# Substitutions in a nanobody against a bacterial plasmid stabilization protein

Target, a bacterial plasmid stabilization protein: MGAYEVGFGSAAVEKNFAKELSRLDRCALLRIKEAIASLGDEPRPKGKKMKALRPPIRVFAFLAQYRIRVGDYRILYDVDDEHRRVVLLALRRRSEKTYR

Starting nanobody (numbered sequentially, not by an antibody scheme): QVQLQESGGGLVQAGGSLRLSCTTSGFSFLINALSWFRQAPGEEREFVGAIGPASGRTDYADSVKGRFTISRDNAKNTFYLQMNSLKTEDTAVYYCAARSRFFGPPSEESAYDYWGQGTQVTVSS

Modelled complex:
Amino acid sequence: MGAYEVGFGSAAVEKNFAKELSRLDRCALLRIKEAIASLGDEPRPKGKKMKALRPPIRVFAFLAQYRIRVGDYRILYDVDDEHRRVVLLALRRRSEKTYR
Amino acid sequence: QVQLQESGGGLVQAGGSLRLSCTTSGFSFLINALSWFRQAPGEEREFVGAIGPASGRTDYADSVKGRFTISRDNAKNTFYLQMNSLKTEDTAVYYCAARSRFFGPPSEESAYDYWGQGTQVTVSS
């Protein structure tokens, strides 16, 4: 039951994700950090915070199959079980930005 | 986004031990591989070993297997290289490196975007 490594599939995804991290206040950043670590331990957590996306949401050349809610934010991601990886795709604020 | 700083280098006699540390800062929780490389004078930089921060899985170059151990302390954002049974041929500048993207094998220098400044290890006979 080895943990999944958590990372990015491309420089473009990483750049945009890091940009959003830099805009977070300390409390939000700590919550996002904890959520990311938890995805490494369990990539498909049970409960109301997690949703399998139907259809998946396109982020650059990738398709986000899942999202988790963390306070006012959501993390869009995919899971590669073959290589035991969580592929982070986007960090978005939950409210009025759903159509972007 | 991530900064690395090595420490713990120095002079040690052959057969001795030394532990190097690599402290990460910035968005350290995004790192998915951390490695040690070394470069002797006049030589190309070579892979020593790597660790997956989440999995704890390690991989080592054949030349150091059984003598060197990589470990991590995620709470301190610090990774270690424990070097035992040191030989004069282990003399080199040791670098820690990290990546946040899944790009290439962890044993390849080109897989890493973030590098420390290096710390000198000198093994005397």
């Amino acid at each position: 039951m080895g943990a999944y490594e958590v990372g990015f599939g491309s420089a473009a995804v990483e750049k945009n994700f890091a940009k959003e991290l830099s805009r977070l206040d300390r409390c939000a950043l700590l919550r996002i950090k904890e959520a990311i670590a938890s995805l490494g331990d369990e990539p498909r957590p049970k409960g109301k915070k997690m949703k399998a996306l139907r259809p998946p949401i396109r982020v650059f050349a990738f398709l986000a199959q899942y999202r988790i809610r963390v306070g006012d934010y959501r993390i869009l991601y995919d899971v590669d079980d073959e290589h035991r990886r969580v592929v982070l795709l986007a960090l978005r604020r939950r409210s009025e930005k759903t159509y972007r | 986004q991530v900064q690395l700083q090595e420490s713990g280098g120095g002079l040690v006699q052959a057969g001795g031990s030394l532990r190097l540390s690599c402290t990460t800062s910035g968005f350290s929780f995004l790192i998915n591989a951390l490695s040690w490389f070394r470069q002797a004078p006049g030589e190309e930089r070579e892979f020593v070993g790597a660790i997956g921060p989440a999995s704890g899985r390690t991989d080592y170059a054949d030349s150091v297997k059984g003598r060197f151990t990589i470990s991590r302390d995620n709470a301190k954002n610090t990774f270690y290289l424990q070097m035992n049974s040191l030989k004069t041929e282990d003399t080199a500048v040791y670098y820690c490196a990290a990546r946040s993207r899944f790009f290439g094998p962890p044993s390849e220098e080109s897989a890493y975007d973030y590098w420390g400044q290096g710390t000198q290890v000198t093994v005397s006979s």

All structures and binding effects described here were computed, not measured.

## CDR2 and CDR1 near target Val6

Step 1 introduced Ala54Tyr in CDR2, and computed binding stayed about level. Like alanine, the tyrosine lay against target Glu5 and hydrogen bonded to it through the backbone. The larger side chain also reached target Val6 and Ala37, with no evident benefit, so the starting design remained the incumbent.

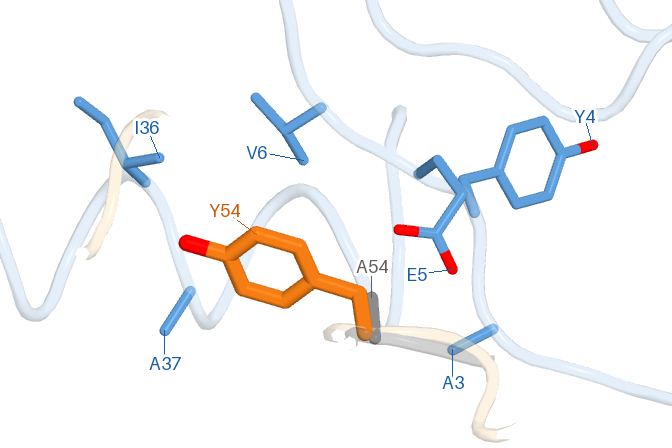
Ala54Tyr, with the old side chain in gray, the new one in orange, and target residues including Glu5, Val6 and Ala37 in blue. The close-ups each come from a single predicted structure, whose polar contacts are dashed; the description keeps to bonds found in a majority of the models.

Step 2, Leu30Tyr/Ile31Leu in CDR1, gave a much poorer predicted binder. Leu30 had rested against hydrophobic target Phe8 and Leu21, whereas Ile31 only grazed target Val6. The variant could not be placed reliably on the target. A bulkier, more polar tyrosine may have fitted badly, although neither substitution was tested alone.

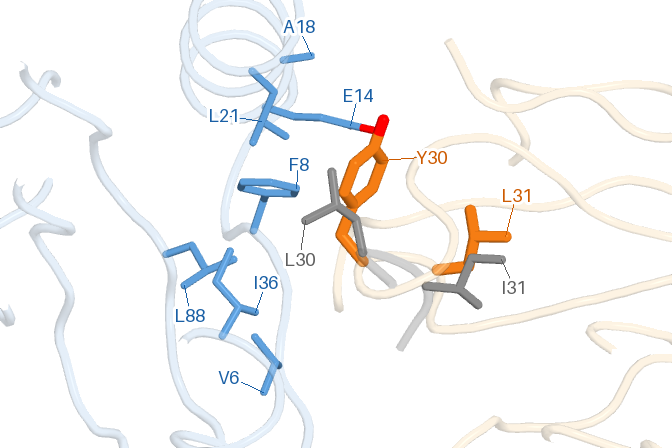
Leu30Tyr/Ile31Leu near target Val6, Phe8, Leu21 and Ile36.

## CDR3 near target Phe8 and Arg85

With Arg99Gln in step 3, computed binding went down sharply. Binder Arg99 had sat close to the like charge of target Arg85, yet the neutral replacement left no dependable binding mode. The contacts did not explain this loss.

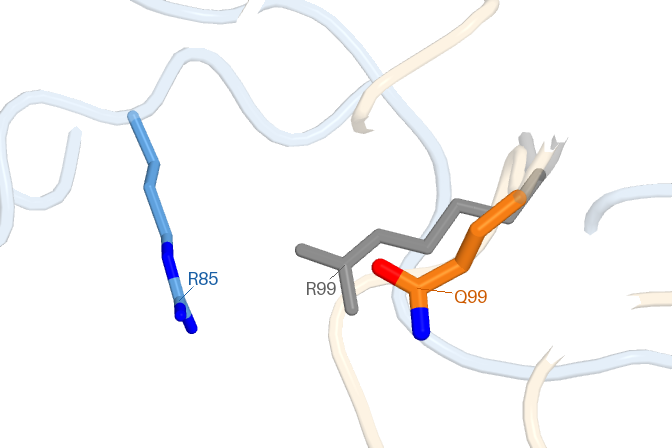
Arg99Gln beside target Arg85.

In step 4, Ser100Tyr/Phe102Tyr, the modelled interface deteriorated severely. Both original residues had formed backbone-to-backbone hydrogen bonds with target Phe8. Ser100 also bonded to target Glu14, while Phe102 covered target Glu5, Val6, Gly7 and Arg85. No convincing complex emerged, perhaps because such closely paired backbones left little room for added bulk.

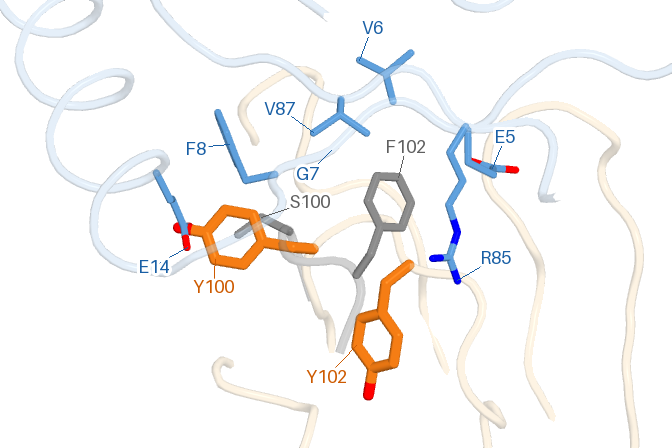
Ser100Tyr/Phe102Tyr laid onto the incumbent's pose, with target Glu5 to Phe8, Glu14 and Arg85.

## The Glu5 strand and the target helices

Step 5 combined Pro53Ala/Asp113Ala, in CDR2 and CDR3, and was predicted to diminish binding. Binder position 53 only brushed target Glu5, before and after. Ala113 removed a negative charge near target Glu14, and binder Arg101 and Phe102 gained packing against target Phe8. These seemingly helpful changes did not account for the decline.

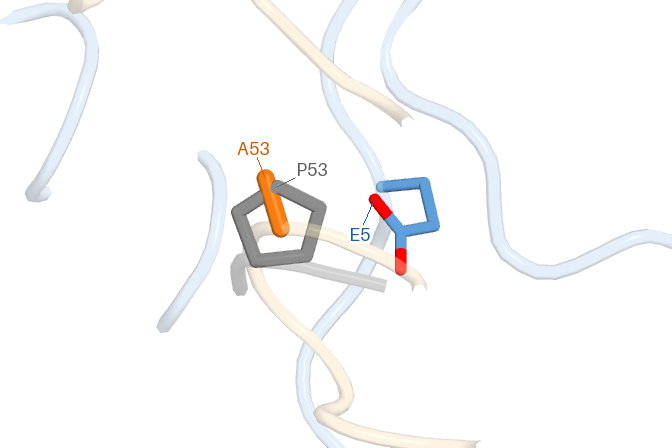
Pro53Ala beside target Glu5.

Phe27Ser/Ile31Phe, in step 6, left computed binding essentially unchanged. In CDR1, Phe27 had covered target Ala18, Leu21, Ser22 and Leu29, and serine kept none of these contacts. Phe31, like isoleucine, scarcely reached target Val6. The ring at binder position 27 therefore appeared dispensable, unless Phe31 compensated indirectly. The pair was not retained.

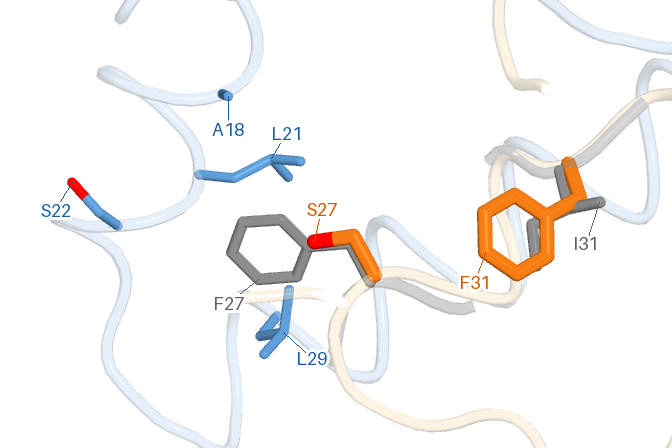
Phe27Ser/Ile31Phe with target Ala18, Leu21, Ser22 and Leu29.

In step 7, Gly52Arg/Ser100Thr, the modelled interaction got stronger. Gly52 in CDR2 had hardly met target Glu5, whereas arginine lay against it and formed a salt bridge. Thr100 kept serine's hydrogen bonds to target Phe8 and Glu14, though not its packing against Phe8.

Elsewhere in the binder, Arg99 gained a salt bridge to target Glu5, Asn32 a hydrogen bond to the target Val6 backbone, and Arg101 contact with target Phe8. Binder Phe29 lost target Ile36, and binder Ala54 lost target Glu5. Charge pairing around that glutamate plausibly helped, but the two substitutions were not separated. This variant became the incumbent.

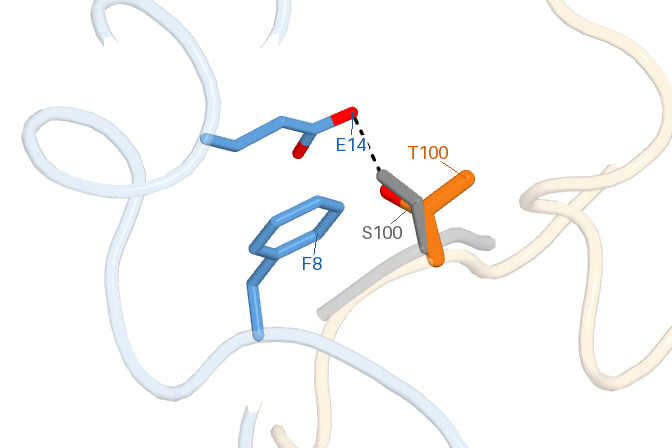
Ser100Thr with target Phe8 and Glu14.

Step 8, Phe27Gly/Arg99Tyr, produced a far poorer predicted binder. It removed both the CDR1 ring lying on the target helices and the CDR3 salt bridge to target Glu5, and the nanobody's placement became uncertain. Since serine had been tolerated at position 27, the loss of Arg99 was the likelier cause.

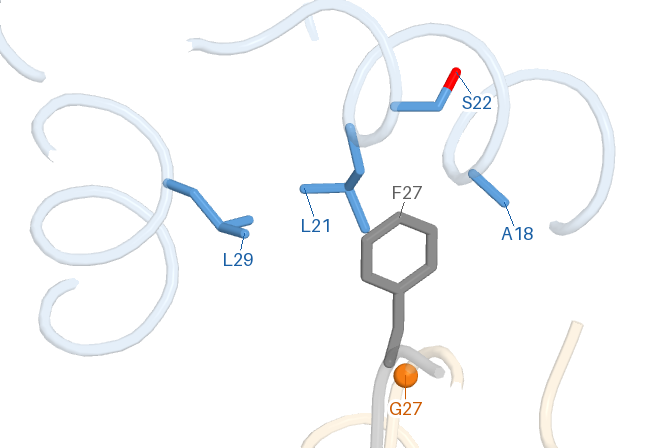
Phe27Gly laid onto the incumbent's pose, with target Ala18, Leu21, Ser22 and Leu29.

## Target Glu5 through Glu14

Computed binding fell steeply with Arg101Tyr/Phe102Arg in step 9. In CDR3, Tyr101 lay against target Phe8, Ser10 and Ala11 but lacked arginine's salt bridge to target Glu14. Arg102 merely grazed target Glu5, giving up phenylalanine's strand packing and its backbone bond to target Phe8. Binder Phe103 picked up contacts with target Glu5, Gly7 and Arg85, evidently without making up the difference.

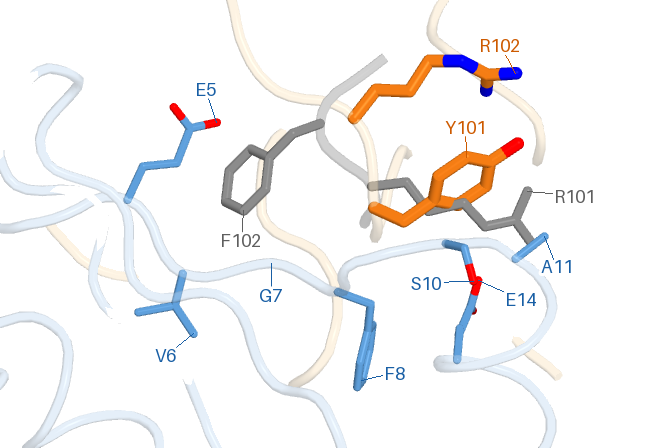
Arg101Tyr/Phe102Arg with target Glu5 to Phe8, Ser10, Ala11 and Glu14.

Step 10 introduced Arg52Leu/Arg99Tyr, and the modelled interaction got much weaker. Both binder arginines had formed salt bridges with target Glu5, which neither uncharged replacement could do. No reliable complex was obtained, consistent with a preference for positive charge at this site.

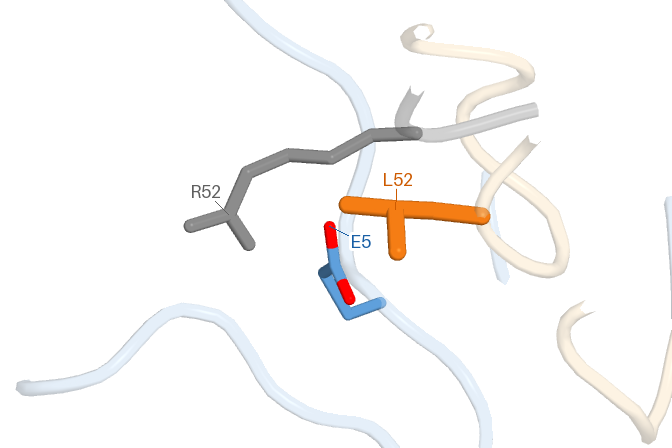
Arg52Leu beside target Glu5.

## The helix carrying target Ser22

Step 11, Phe27Tyr/Asp113Ala, was predicted to boost binding. Tyr27 kept the ring's contacts with target Leu21 and Leu29 and, in place of packing against target Ala18 and Ser22, hydrogen bonded to the Ser22 backbone. Binder Phe29 regained target Ile36, while position 113 had no persistent contact in either form. The added hydroxyl offered a plausible explanation, although removing the aspartate may have contributed. Both substitutions were carried forward.

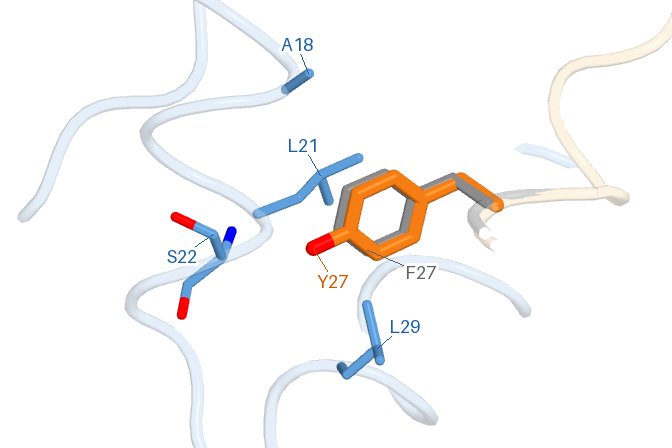
Phe27Tyr with target Ala18, Leu21, Ser22 and Leu29.

## The target backbone at Val6 and Phe8

With Asn32Leu/Phe102Ser in step 12, the modelled interface deteriorated greatly. Leucine had no polar side chain to replace Asn32, which had bonded to the target Val6 backbone. Serine was too small to stand in for Phe102 across target Glu5 to Gly7, Arg85 and Val87. Either change could have explained why no well-defined pose remained.

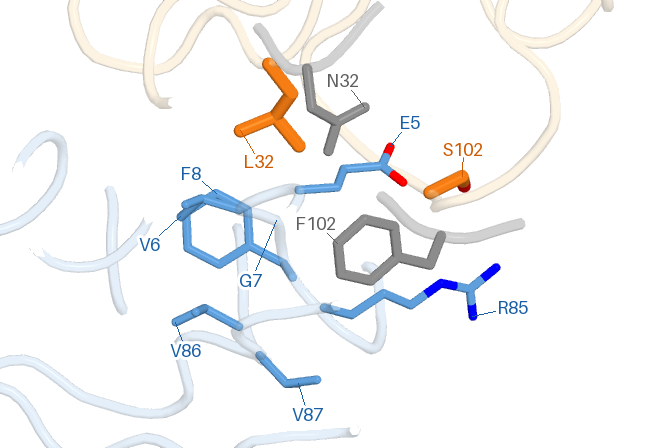
Asn32Leu/Phe102Ser with target Glu5 to Phe8 and Arg85 to Val87.

Thr100His/Arg101Val, in step 13, sent computed binding far down. Thr100 had hydrogen bonded to target Phe8 and Glu14, and Arg101 had formed a salt bridge with the same glutamate. The variant had no trustworthy placement. Histidine may have crowded the paired backbones, and valine offered neither arginine's reach nor its charge.

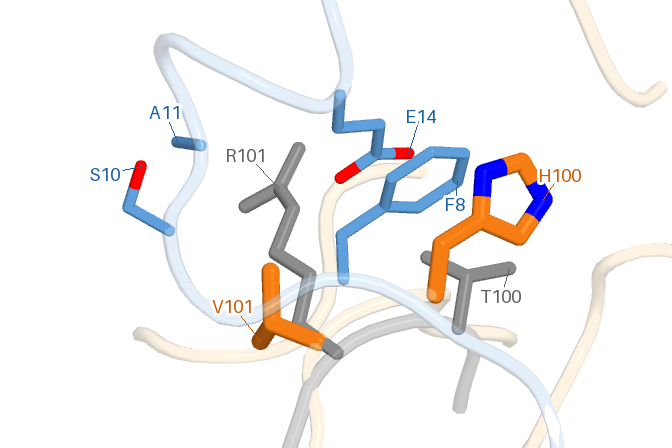
Thr100His/Arg101Val with target Phe8, Ser10, Ala11 and Glu14.

## The CDR2 edge

Step 14 introduced Pro53Val, and the modelled interface improved. Neither residue made steady contact with the target, but neighboring binder Ala54 regained its packing against target Glu5. Because proline restricts the backbone, its replacement may have let CDR2 settle more favorably. Proline removal was not always enough, however, as alanine had fared worse in step 5, alongside Asp113Ala and in an earlier background. Val53 joined the incumbent.

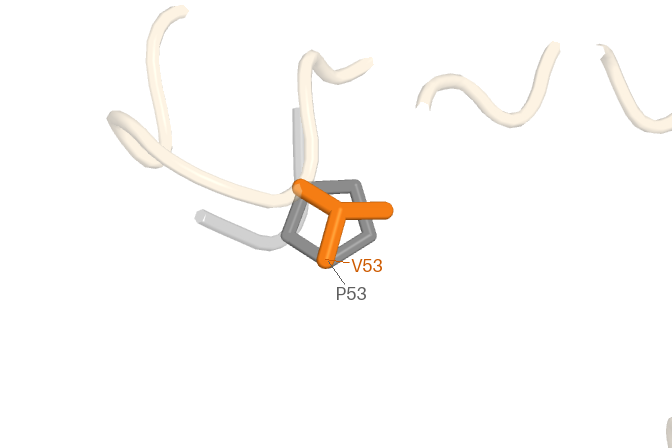
Pro53Val, with no target residue close enough to be drawn.

## Target Glu14 and the neighboring surfaces

In step 15, Thr100Ser/Tyr114Pro, the modelled interaction became far weaker. Both CDR3 residues had hydrogen bonded to target Glu14, and Tyr114 had also leaned against it. No binding mode could be assigned with confidence. Serine had made the same bonds as threonine in the starting design, so suspicion fell on proline, which removed the phenol and may have distorted the loop.

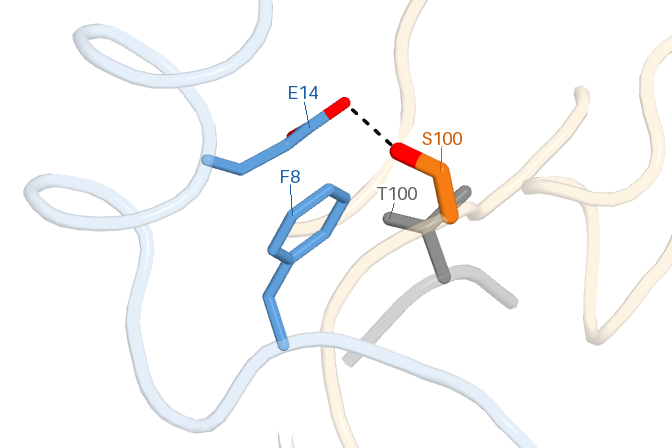
Thr100Ser with target Phe8 and Glu14.

Step 16, Tyr27Val/Phe102Glu, was predicted to diminish binding greatly. Val27 lost tyrosine's hold on the target helices. Glu102 lost the strand packing and the backbone bond to target Phe8, and only skimmed target Glu5, whose like charge probably disfavored it. New packing by binder Thr100, Arg101 and Phe103 did not compensate.

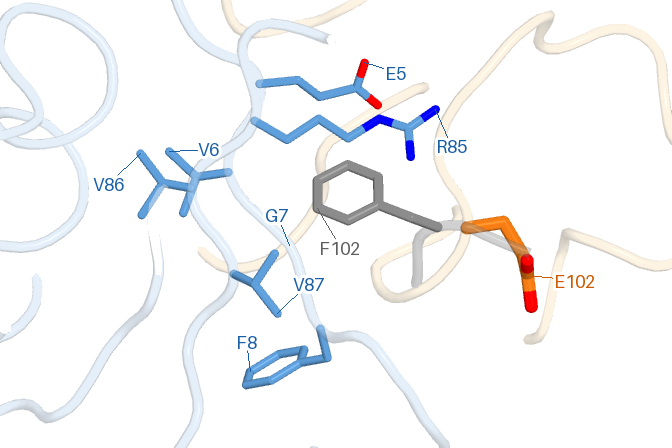
Phe102Glu with target Glu5 to Phe8 and Arg85 to Val87.

Tyr27Asp/Arg99Ile, in step 17, yielded a much poorer predicted binder. Asp27, short and charged beside a largely hydrophobic patch, kept only a glancing contact with target Leu21. Ile99 made no lasting contact, ending both the salt bridge to target Glu5 and the proximity to target Arg85. As in step 3, relieving that apparent repulsion brought no net benefit.

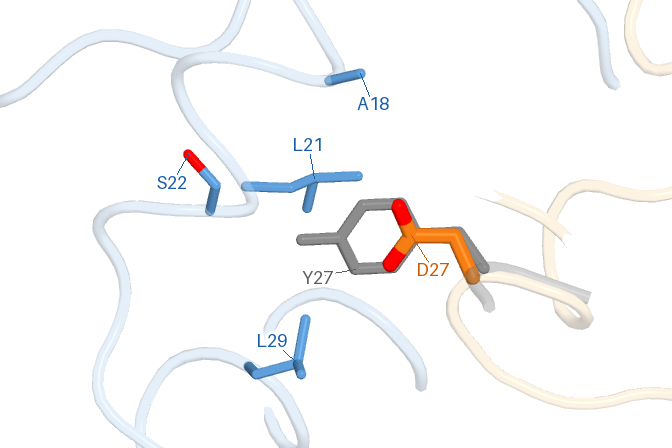
Tyr27Asp with target Ala18, Leu21, Ser22 and Leu29.

Step 18 introduced Arg101Lys/Tyr114Gln, and computed binding dropped heavily. Arg101 had lain along target Phe8, Ala11 and Glu14, and both original residues had made polar bonds to that glutamate. Although lysine preserved the charge, the complex was no longer modelled reliably. Arginine's flat guanidinium group, the tyrosine ring, or both may have been needed.

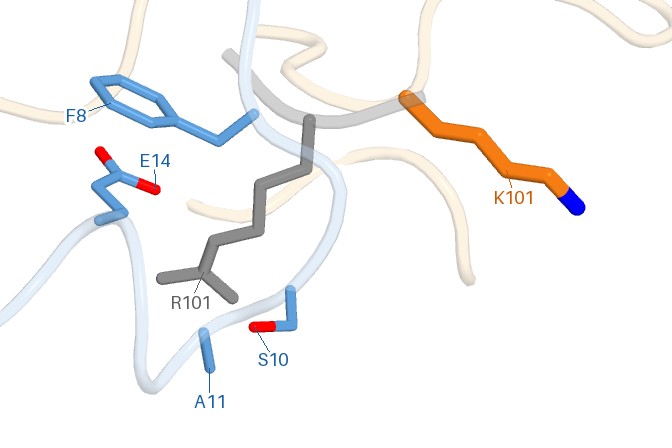
Arg101Lys laid onto the incumbent's pose, with target Phe8, Ser10, Ala11 and Glu14.

## Contacts at target Val6 and Ser10

With Asn32Gln/Phe103Asn in step 19, the modelled interaction got weaker. Gln32, one methylene longer than asparagine, lost the hydrogen bond to the target Val6 backbone and only brushed target Glu5 to Phe8. Asn103 gave up phenylalanine's contact with target Ser10. Either loss could have contributed, and the incumbent was kept.

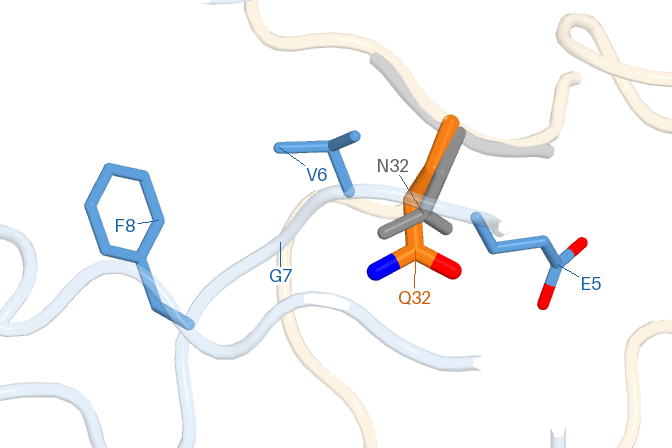
Asn32Gln with target Glu5, Val6, Gly7 and Phe8.

## The whole interface

The best design came from step 14 and carried Phe27Tyr/Gly52Arg/Pro53Val/Ser100Thr/Asp113Ala. It was a far better predicted binder than the starting nanobody, and its interface was modelled with confidence.

Final sequence: QVQLQESGGGLVQAGGSLRLSCTTSGYSFLINALSWFRQAPGEEREFVGAIRVASGRTDYADSVKGRFTISRDNAKNTFYLQMNSLKTEDTAVYYCAARTRFFGPPSEESAYAYWGQGTQVTVSS

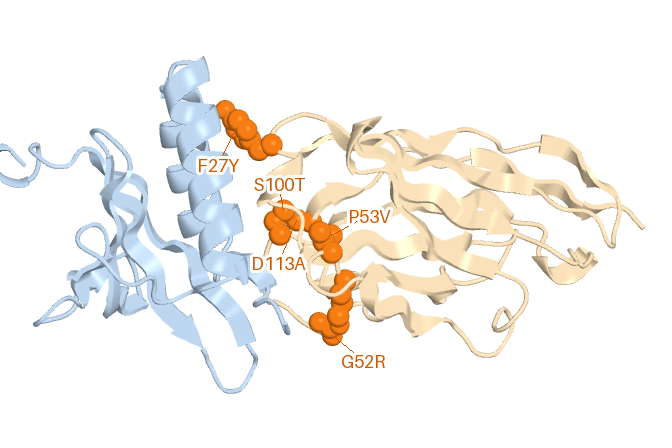
The final complex, with the target in pale blue, the binder in pale orange, and side chains that differ from the start as orange spheres.

The predictions favored a CDR3 whose backbone paired with target Phe8, with a small hydroxyl-bearing residue at binder position 100 and phenylalanine at 102 across the target strands. They also favored partners for two target glutamates: binder Arg52 and Arg99 for Glu5, and binder Thr100, Arg101 and Tyr114 for Glu14. In CDR1, Tyr27, Phe29 and Leu30 covered hydrophobic target surface, and the short amide of Asn32 met the target backbone. Position 27 appeared more forgiving, and Phe29 was never varied. Valine was preferred to proline at binder position 53 despite making no direct contact.

The predictions disfavored every variant that replaced binder Arg99, Arg101, Phe102, Tyr114 or Asn32, or that put a bulky ring at position 30 or 100. Among these, only Arg99 was changed alone, so the clearest thing to avoid was removing that arginine merely because it sat near a like charge.